# Design review: an antibody Fv against a rhodanese domain-containing protein

The target is a rhodanese domain-containing protein from unclassified Chloroflexota.

Target sequence: MSEEPFIELEPEEAATMLDEGRLTVIDVRQPYEYTSGHIEDATLVPIEGLYSFARSLAEQNLAKDAPIMFVCAVGQRSAAAAEVAAIAGFTSVYNLAGGMSNWTYTGLPVVRGN

Starting Fv, numbered sequentially along each chain: VH: DVQLKQSGPGLVQPSQSLSITCTVSGFPLTKYTIHWVRQSPGKGLEWLGVIDVGGGTSYNAAFISRLTISKDNSKSQVFFKMNSLQANDTGIYYCGRRKKVFTMDYWGQGTSVTVSS VL: DIQMTQTTSSLSASLGDRVTISCRASQDVGYFLNWYQQKPDGTVKLLIYYLSKLESGVPSRFSGSGSGTDYSLTISNLEQEDIATYFCQQIDSVRKTFGGGTKLEIK

A model of the two together, with the target as the first chain:
Amino acid sequence: MSEEPFIELEPEEAATMLDEGRLTVIDVRQPYEYTSGHIEDATLVPIEGLYSFARSLAEQNLAKDAPIMFVCAVGQRSAAAAEVAAIAGFTSVYNLAGGMSNWTYTGLPVVRGN
Amino acid sequence: DVQLKQSGPGLVQPSQSLSITCTVSGFPLTKYTIHWVRQSPGKGLEWLGVIDVGGGTSYNAAFISRLTISKDNSKSQVFFKMNSLQANDTGIYYCGRRKKVFTMDYWGQGTSVTVSS
Amino acid sequence: DIQMTQTTSSLSASLGDRVTISCRASQDVGYFLNWYQQKPDGTVKLLIYYLSKLESGVPSRFSGSGSGTDYSLTISNLEQEDIATYFCQQIDSVRKTFGGGTKLEIK
């Protein structure tokens, strides 16, 4: 059994939840990564340090029971972000498995710019 | 019972490679991430790298050119290989199971490595 | 990199004493700080994670606290088995760093 405080989502599963309007997407990459291609409606909240990220996440004013998926390039930075969210009391926490690399490989839609 | 048992040579000649096998029991490698840390006289404890449940790796930048971590889930073994050892690589090398964000709850017994000149 | 400093490398205390081991970070790391115990035989175990949470099986005489950049591990009633070297670790930044360790001895 996984001991992770969040659920890994495969790209197809994540896309389904997004289409249903039941998933908030937080992209934790750097601005240049985000502007070069991101999931539509993803909010950019870069992760540099875990403590500063916890404060930035709190500033988003998201409901603690809202389903939230974290995204980075390959899934490692966003796994750390997901753990921070769980510590902060979020109860429906997801990580995009394989990050934007896997999302793009799967052929799912990407938008550019801010 | 959760256990990580380490094997590998204790004495290494300069320029040689270090290979350590971390054999785990009491948990599956398909559900837990394994980290590697070393303790040296000059730098104390240093994080070296990690292998996640899916086999993805991440390395401390100072070691990325010469460190490879891999695993065999069916054998419950994680493999650590570091090339081109020098005297300042002398130390104790540990594998450990991740509990939480970058936190190791169970550690191997350590592999003492001496790089003689 | 966030630098972790344990300025006291060695500390002597008597059985039954209240002992405080200090760790300073080069910046505030909030709750993202751990403590580890390394026994003389080299075995290492996690004592405290997320600043003040006790790992399962760790005696309640151990506690962790911190404010700003200053962090402490306290042993309220020193026992013989507590002879060890204690390391802090920050987990705030990508490059996880450890303090240099404080060796605790019984006088």

Every verdict on binding here comes from assessing a predicted interface, so structures and outcomes alike are computed, not measured.

## 1. Heavy Y32->G and heavy V101->I

Heavy Y32->G removes a ring from CDR-H1, and heavy V101->I enlarges a CDR-H3 side chain. Their original contacts are unknown because the starting Fv, the first template, cannot be placed reliably on the target. The binding outlook is likely neutral. The placement stays uncertain, and neither mutation is kept.

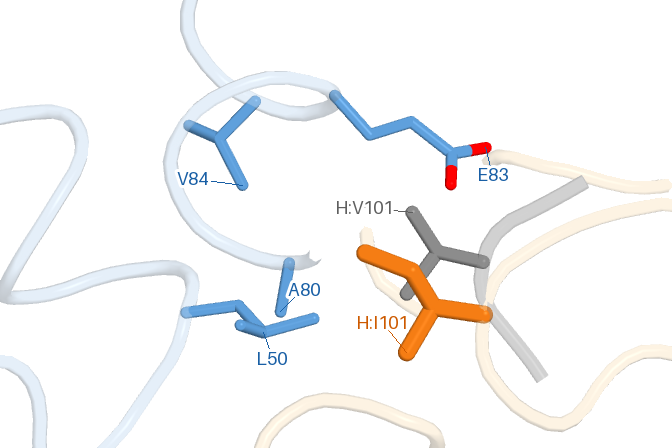
Heavy V101->I, with the old side chain in gray, the new one in orange, and target L50, A80, E83 and V84 in blue. Dashes in these pictures mark polar contacts in a single prediction; the text counts only contacts that most of the models share.

## 2. Light V94->M

Light V94->M lengthens a CDR-L3 side chain whose contacts are likewise unknown. Binding to the target rises, per the model, and this variant becomes the template. The Fv now has a defined placement, with light M94 grazing target E48, R77 and A80. The flexible methionine may reach surface that valine cannot, though such faint contacts hardly explain the gain.

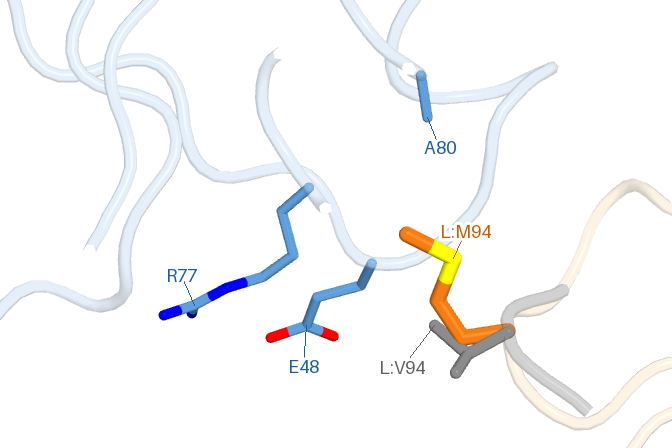
Light V94->M with target E48, R77 and A80.

## 3. Light I91->P

Light I91->P replaces a CDR-L3 residue that brushes target L50. This variant is predicted to bind far more weakly than the template and is dropped. It has no dependable placement. Proline restricts the backbone and removes an amide hydrogen, which probably distorts the loop.

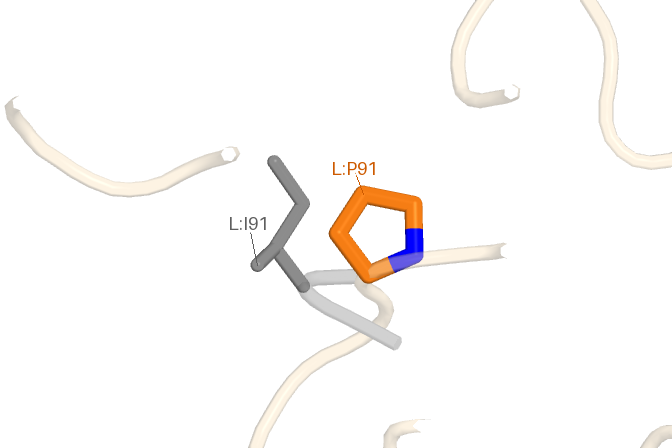
Light I91->P, with no target residue near enough to draw.

## 4. Light I91->V

Light I91->V trims one carbon from the same residue beside target L50. The variant is thought to be about as able to bind, so the template stands. Light V91 still skims target L50, and heavy F102 now rests against that leucine. Unlike proline, a branched aliphatic residue seems to preserve the loop's shape.

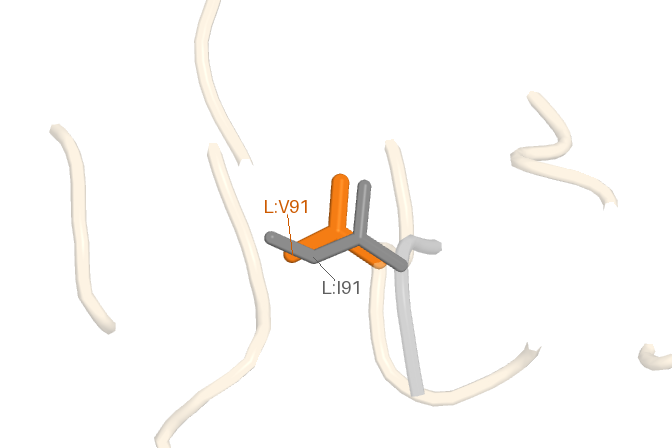
Light I91->V, with no target residue in drawing range.

## 5. Heavy R98->K and heavy V101->L

Heavy R98->K and heavy V101->L both lie in CDR-H3. The arginine forms salt bridges with target E4 and E83. The valine sits against target L50, A80 and E83, and its backbone hydrogen-bonds to that glutamate. The binding outlook is likely positive, and both mutations enter the template.

Lysine retains both salt bridges, while leucine keeps the valine's contacts and adds target V84. Light Y50 loses a hydrogen bond to target E83. Wider hydrophobic coverage may account for the gain, but neither mutation is tested alone.

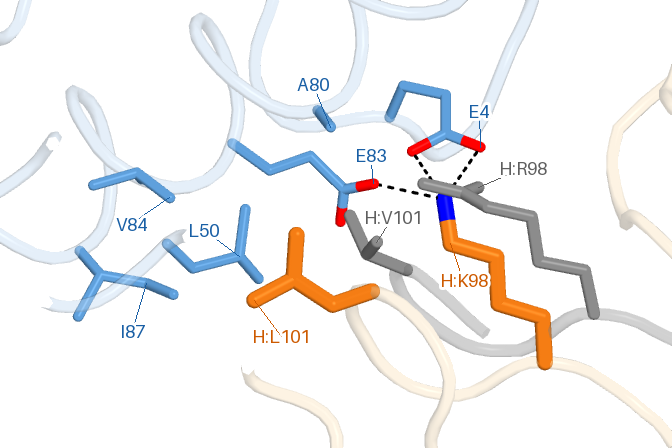
Heavy V101->L and heavy R98->K with target E4, L50, A80, E83, V84 and I87.

## 6. Light V29->I

Light V29->I enlarges a CDR-L1 residue in marginal contact with target Y51. Modelled binding holds steady, and the template keeps valine. Isoleucine makes the same faint contact, so the extra carbon appears to fit without adding useful surface.

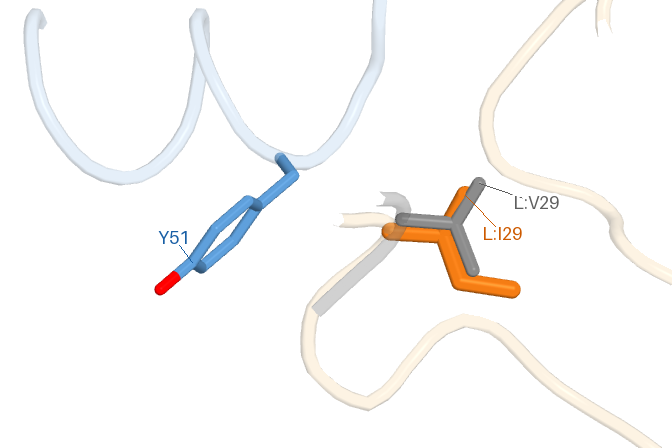
Light V29->I with target Y51.

## 7. Light G30->A and light Y50->S

Light G30->A adds a methyl where CDR-L1 grazes target Y51, and light Y50->S removes a CDR-L2 ring lying against target I87. This variant is predicted to bind about as strongly as the template, and neither mutation is retained.

Light A30 now presses on target Y51 and light M94 on target I47, but light S50 makes no lasting contact. The gains may offset the loss, or each may matter little.

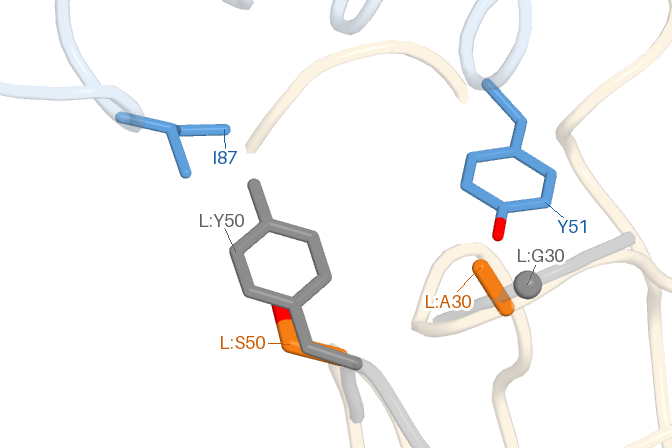
Light G30->A and light Y50->S with target Y51 and I87.

## 8. Heavy K31->H

Heavy K31->H changes a CDR-H1 residue that leans on target S2. The mutation is thought to leave the Fv about as able to bind, and it is not kept. Histidine contacts target M1 and S2 and hydrogen-bonds to the M1 backbone. Chain ends are often mobile, which may make these contacts worth little.

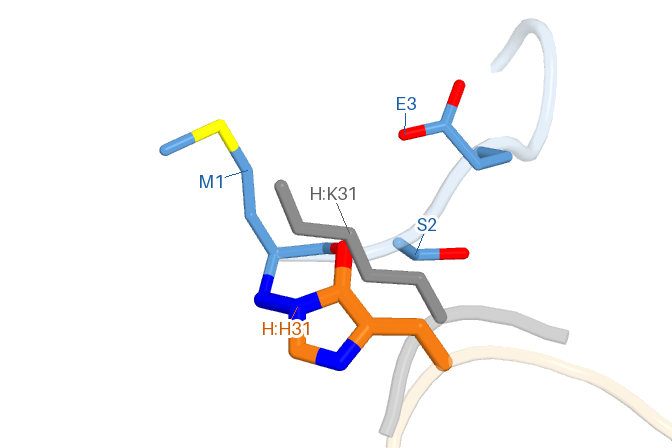
Heavy K31->H with target M1, S2 and E3.

## 9. Light D92->Y

Light D92->Y puts an aromatic ring into CDR-L3. The aspartate lies against target G49, shares a backbone-to-backbone hydrogen bond with target L50, and also hydrogen-bonds to the main chain of target L50 and Y51. The predicted binding outlook is strongly negative, so the template is unchanged.

The Fv can no longer be placed with confidence. Target L50 and Y51 begin a helix, where exposed amides suit a small, negative acceptor. Tyrosine probably cannot cap the helix in this way.

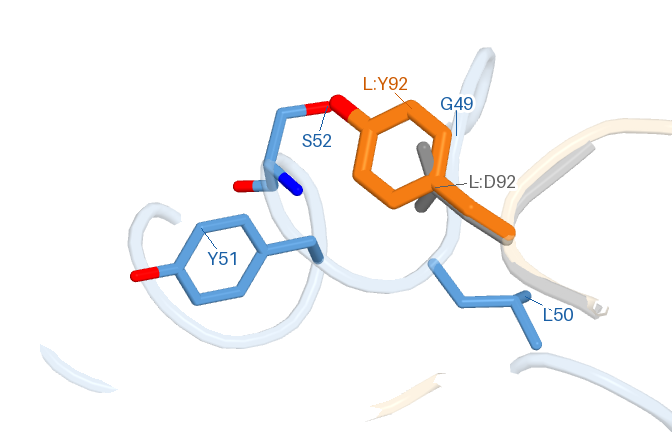
Light D92->Y laid onto the template's pose, with target G49, L50, Y51 and S52.

## 10. Heavy T57->Y

Heavy T57->Y enlarges a CDR-H2 residue that just reaches target Q76. Binding holds steady, per the model, and threonine stays. Tyrosine makes only the same glancing contact, suggesting a peripheral position with room to spare.

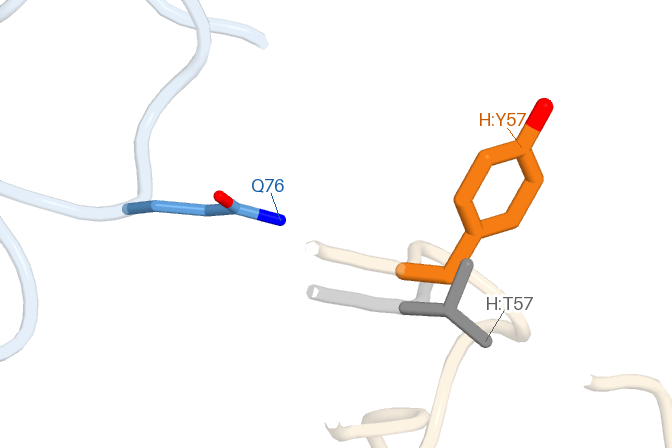
Heavy T57->Y with target Q76.

## 11. Heavy K99->G

Heavy K99->G removes a CDR-H3 side chain that has no consistent target contact. This variant is predicted to bind more strongly than the template and replaces it.

The glycine only brushes target E83, but contacts shift elsewhere. Heavy L101 leaves target L50 and A80 for I87, heavy F102 settles against target L50, and heavy D52 gains a hydrogen bond to target Q76. Glycine's backbone freedom plausibly lets the loop seat its hydrophobic residues better.

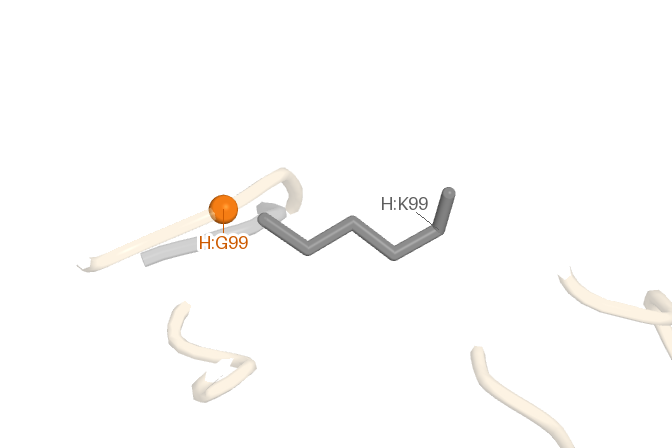
Heavy K99->G, with no target residue close enough to show.

## 12. Light D92->V

Light D92->V puts a branched, nonpolar residue in place of the aspartate bonded to the backbone of target L50 and Y51. The variant is thought to be far less able to bind and is discarded. No reliable placement emerges. Valine is compact but has no side-chain acceptor, which suggests that bulk alone does not explain the tyrosine result.

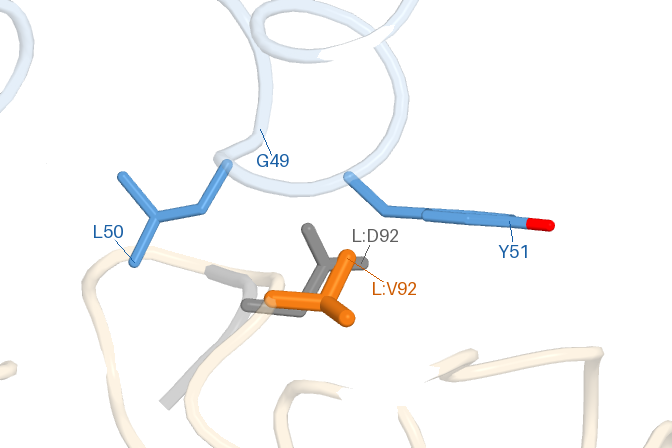
Light D92->V with target G49, L50 and Y51.

## 13. Light D92->Q

Light D92->Q offers a longer, neutral amide to the backbone of target L50 and Y51, the aspartate's hydrogen-bond partners. The computed binding outlook is strongly negative, and aspartate remains.

Glutamine keeps those hydrogen bonds and also lies against target G49 and Y51, so the contacts alone do not explain the loss. Taken with tyrosine and valine, it suggests that the helix start favors aspartate's charge, its short reach, or both.

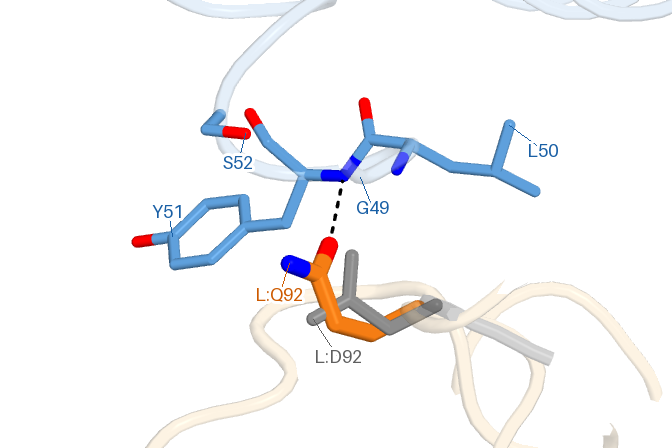
Light D92->Q with target G49, L50, Y51 and S52.

## 14. Heavy G99->T and light D92->Y

Heavy G99->T adds a side chain where CDR-H3 skims target E83, while light D92->Y replaces the hydrogen-bond partner of target L50 and Y51. Binding drops sharply, per the model, and neither mutation is kept. The Fv again lacks a trustworthy placement. Light D92->Y did this alone on an earlier template, so it probably suffices here, and the threonine's effect is unknown.

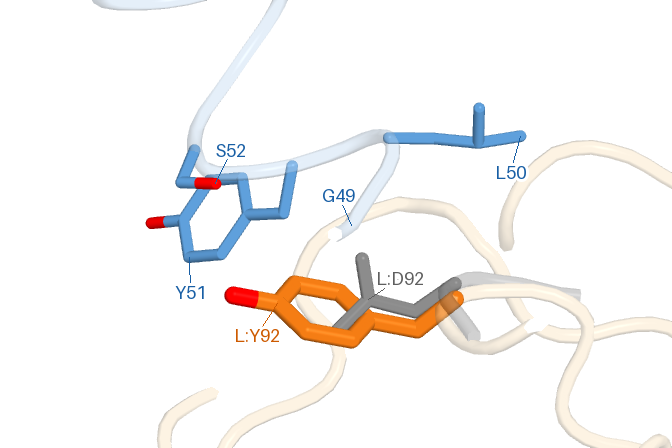
Light D92->Y in this variant, laid onto the template's pose, with target G49, L50, Y51 and S52.

## 15. Heavy K100->F

Heavy K100->F puts an aromatic ring in place of a CDR-H3 lysine that grazes target E83. This variant is predicted to bind more strongly and becomes the template.

Phenylalanine nestles against target P5, E83, A86 and I87, and light I91 closes in on target L50. The ring likely covers a largely nonpolar patch between the target's N-terminal loop and helix that lysine leaves unused.

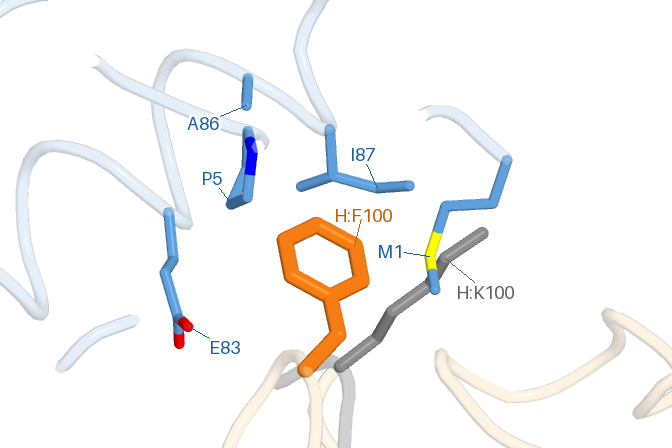
Heavy K100->F with target M1, P5, E83, A86 and I87.

## 16. Light V29->S

Light V29->S makes the CDR-L1 residue at the edge of target Y51 smaller and polar. The mutation is thought to leave the Fv much less able to bind, so valine stays.

Serine still brushes target Y51, and light D28 gains a hydrogen bond to that tyrosine, so the contacts do not account for the drop. Because isoleucine is tolerated, a hydrophobic side chain here may support the loop from within.

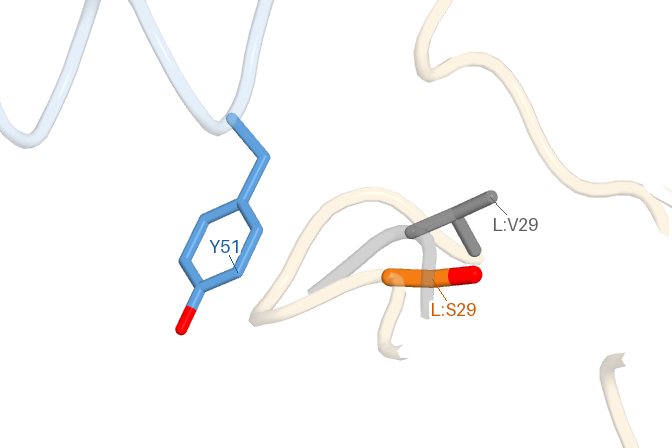
Light V29->S with target Y51.

## 17. Heavy F100->P

Heavy F100->P replaces the ring lying against target P5, E83, A86 and I87. The binding outlook is likely negative, and the template keeps phenylalanine.

Proline makes only slight contact with target E83. Heavy Y32 now meets target E3, and heavy K98 regains a salt bridge with target E4, but these apparently cannot make up for the uncovered patch. Proline may also constrain the loop.

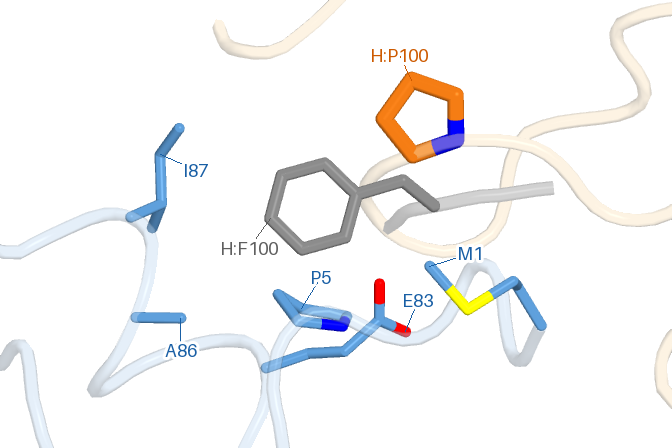
Heavy F100->P with target M1, P5, E83, A86 and I87.

## The final design and what the target favors

The best design is variant 15, which carries light V94->M with heavy R98->K, K99->G, K100->F and V101->L. It is predicted to bind far better than the starting Fv, and its interface is modelled with confidence.

Final sequence: VH: DVQLKQSGPGLVQPSQSLSITCTVSGFPLTKYTIHWVRQSPGKGLEWLGVIDVGGGTSYNAAFISRLTISKDNSKSQVFFKMNSLQANDTGIYYCGRKGFLFTMDYWGQGTSVTVSS VL: DIQMTQTTSSLSASLGDRVTISCRASQDVGYFLNWYQQKPDGTVKLLIYYLSKLESGVPSRFSGSGSGTDYSLTISNLEQEDIATYFCQQIDSMRKTFGGGTKLEIK

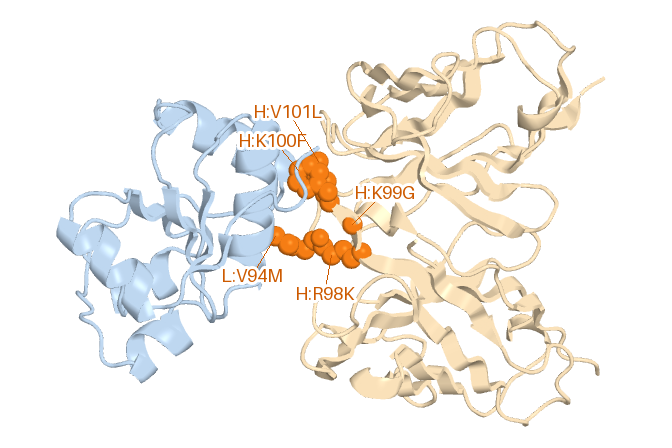
The final complex, with the target in pale blue, the binder in pale orange, and side chains that differ from the start as orange spheres.

The predictions favor polar anchors flanked by hydrophobic contacts. The clearest anchor is aspartate at light 92, bonded to the backbone of target L50 and Y51. Another forms at target E83, which takes a salt bridge from a basic residue at heavy 98 and a hydrogen bond from the backbone of heavy L101.

Around these, the models favor aromatic and aliphatic side chains. Heavy F100 covers target P5, A86 and I87, while heavy L101, light Y50 and light K53 also meet target I87. Heavy F102 and light I91 converge on target L50, and light F32 spans target L50, Y51, A54 and V84, although heavy F102 and light F32 are never varied. Glycine at heavy 99 and methionine at light 94 are favored despite little direct contact.

The predictions argue against replacing light D92, even with glutamine, against proline at light 91 or heavy 100, and against serine in place of valine or isoleucine at light 29. Extra contacts at the target's extreme N-terminus and a larger residue at heavy 57 bring no predicted benefit.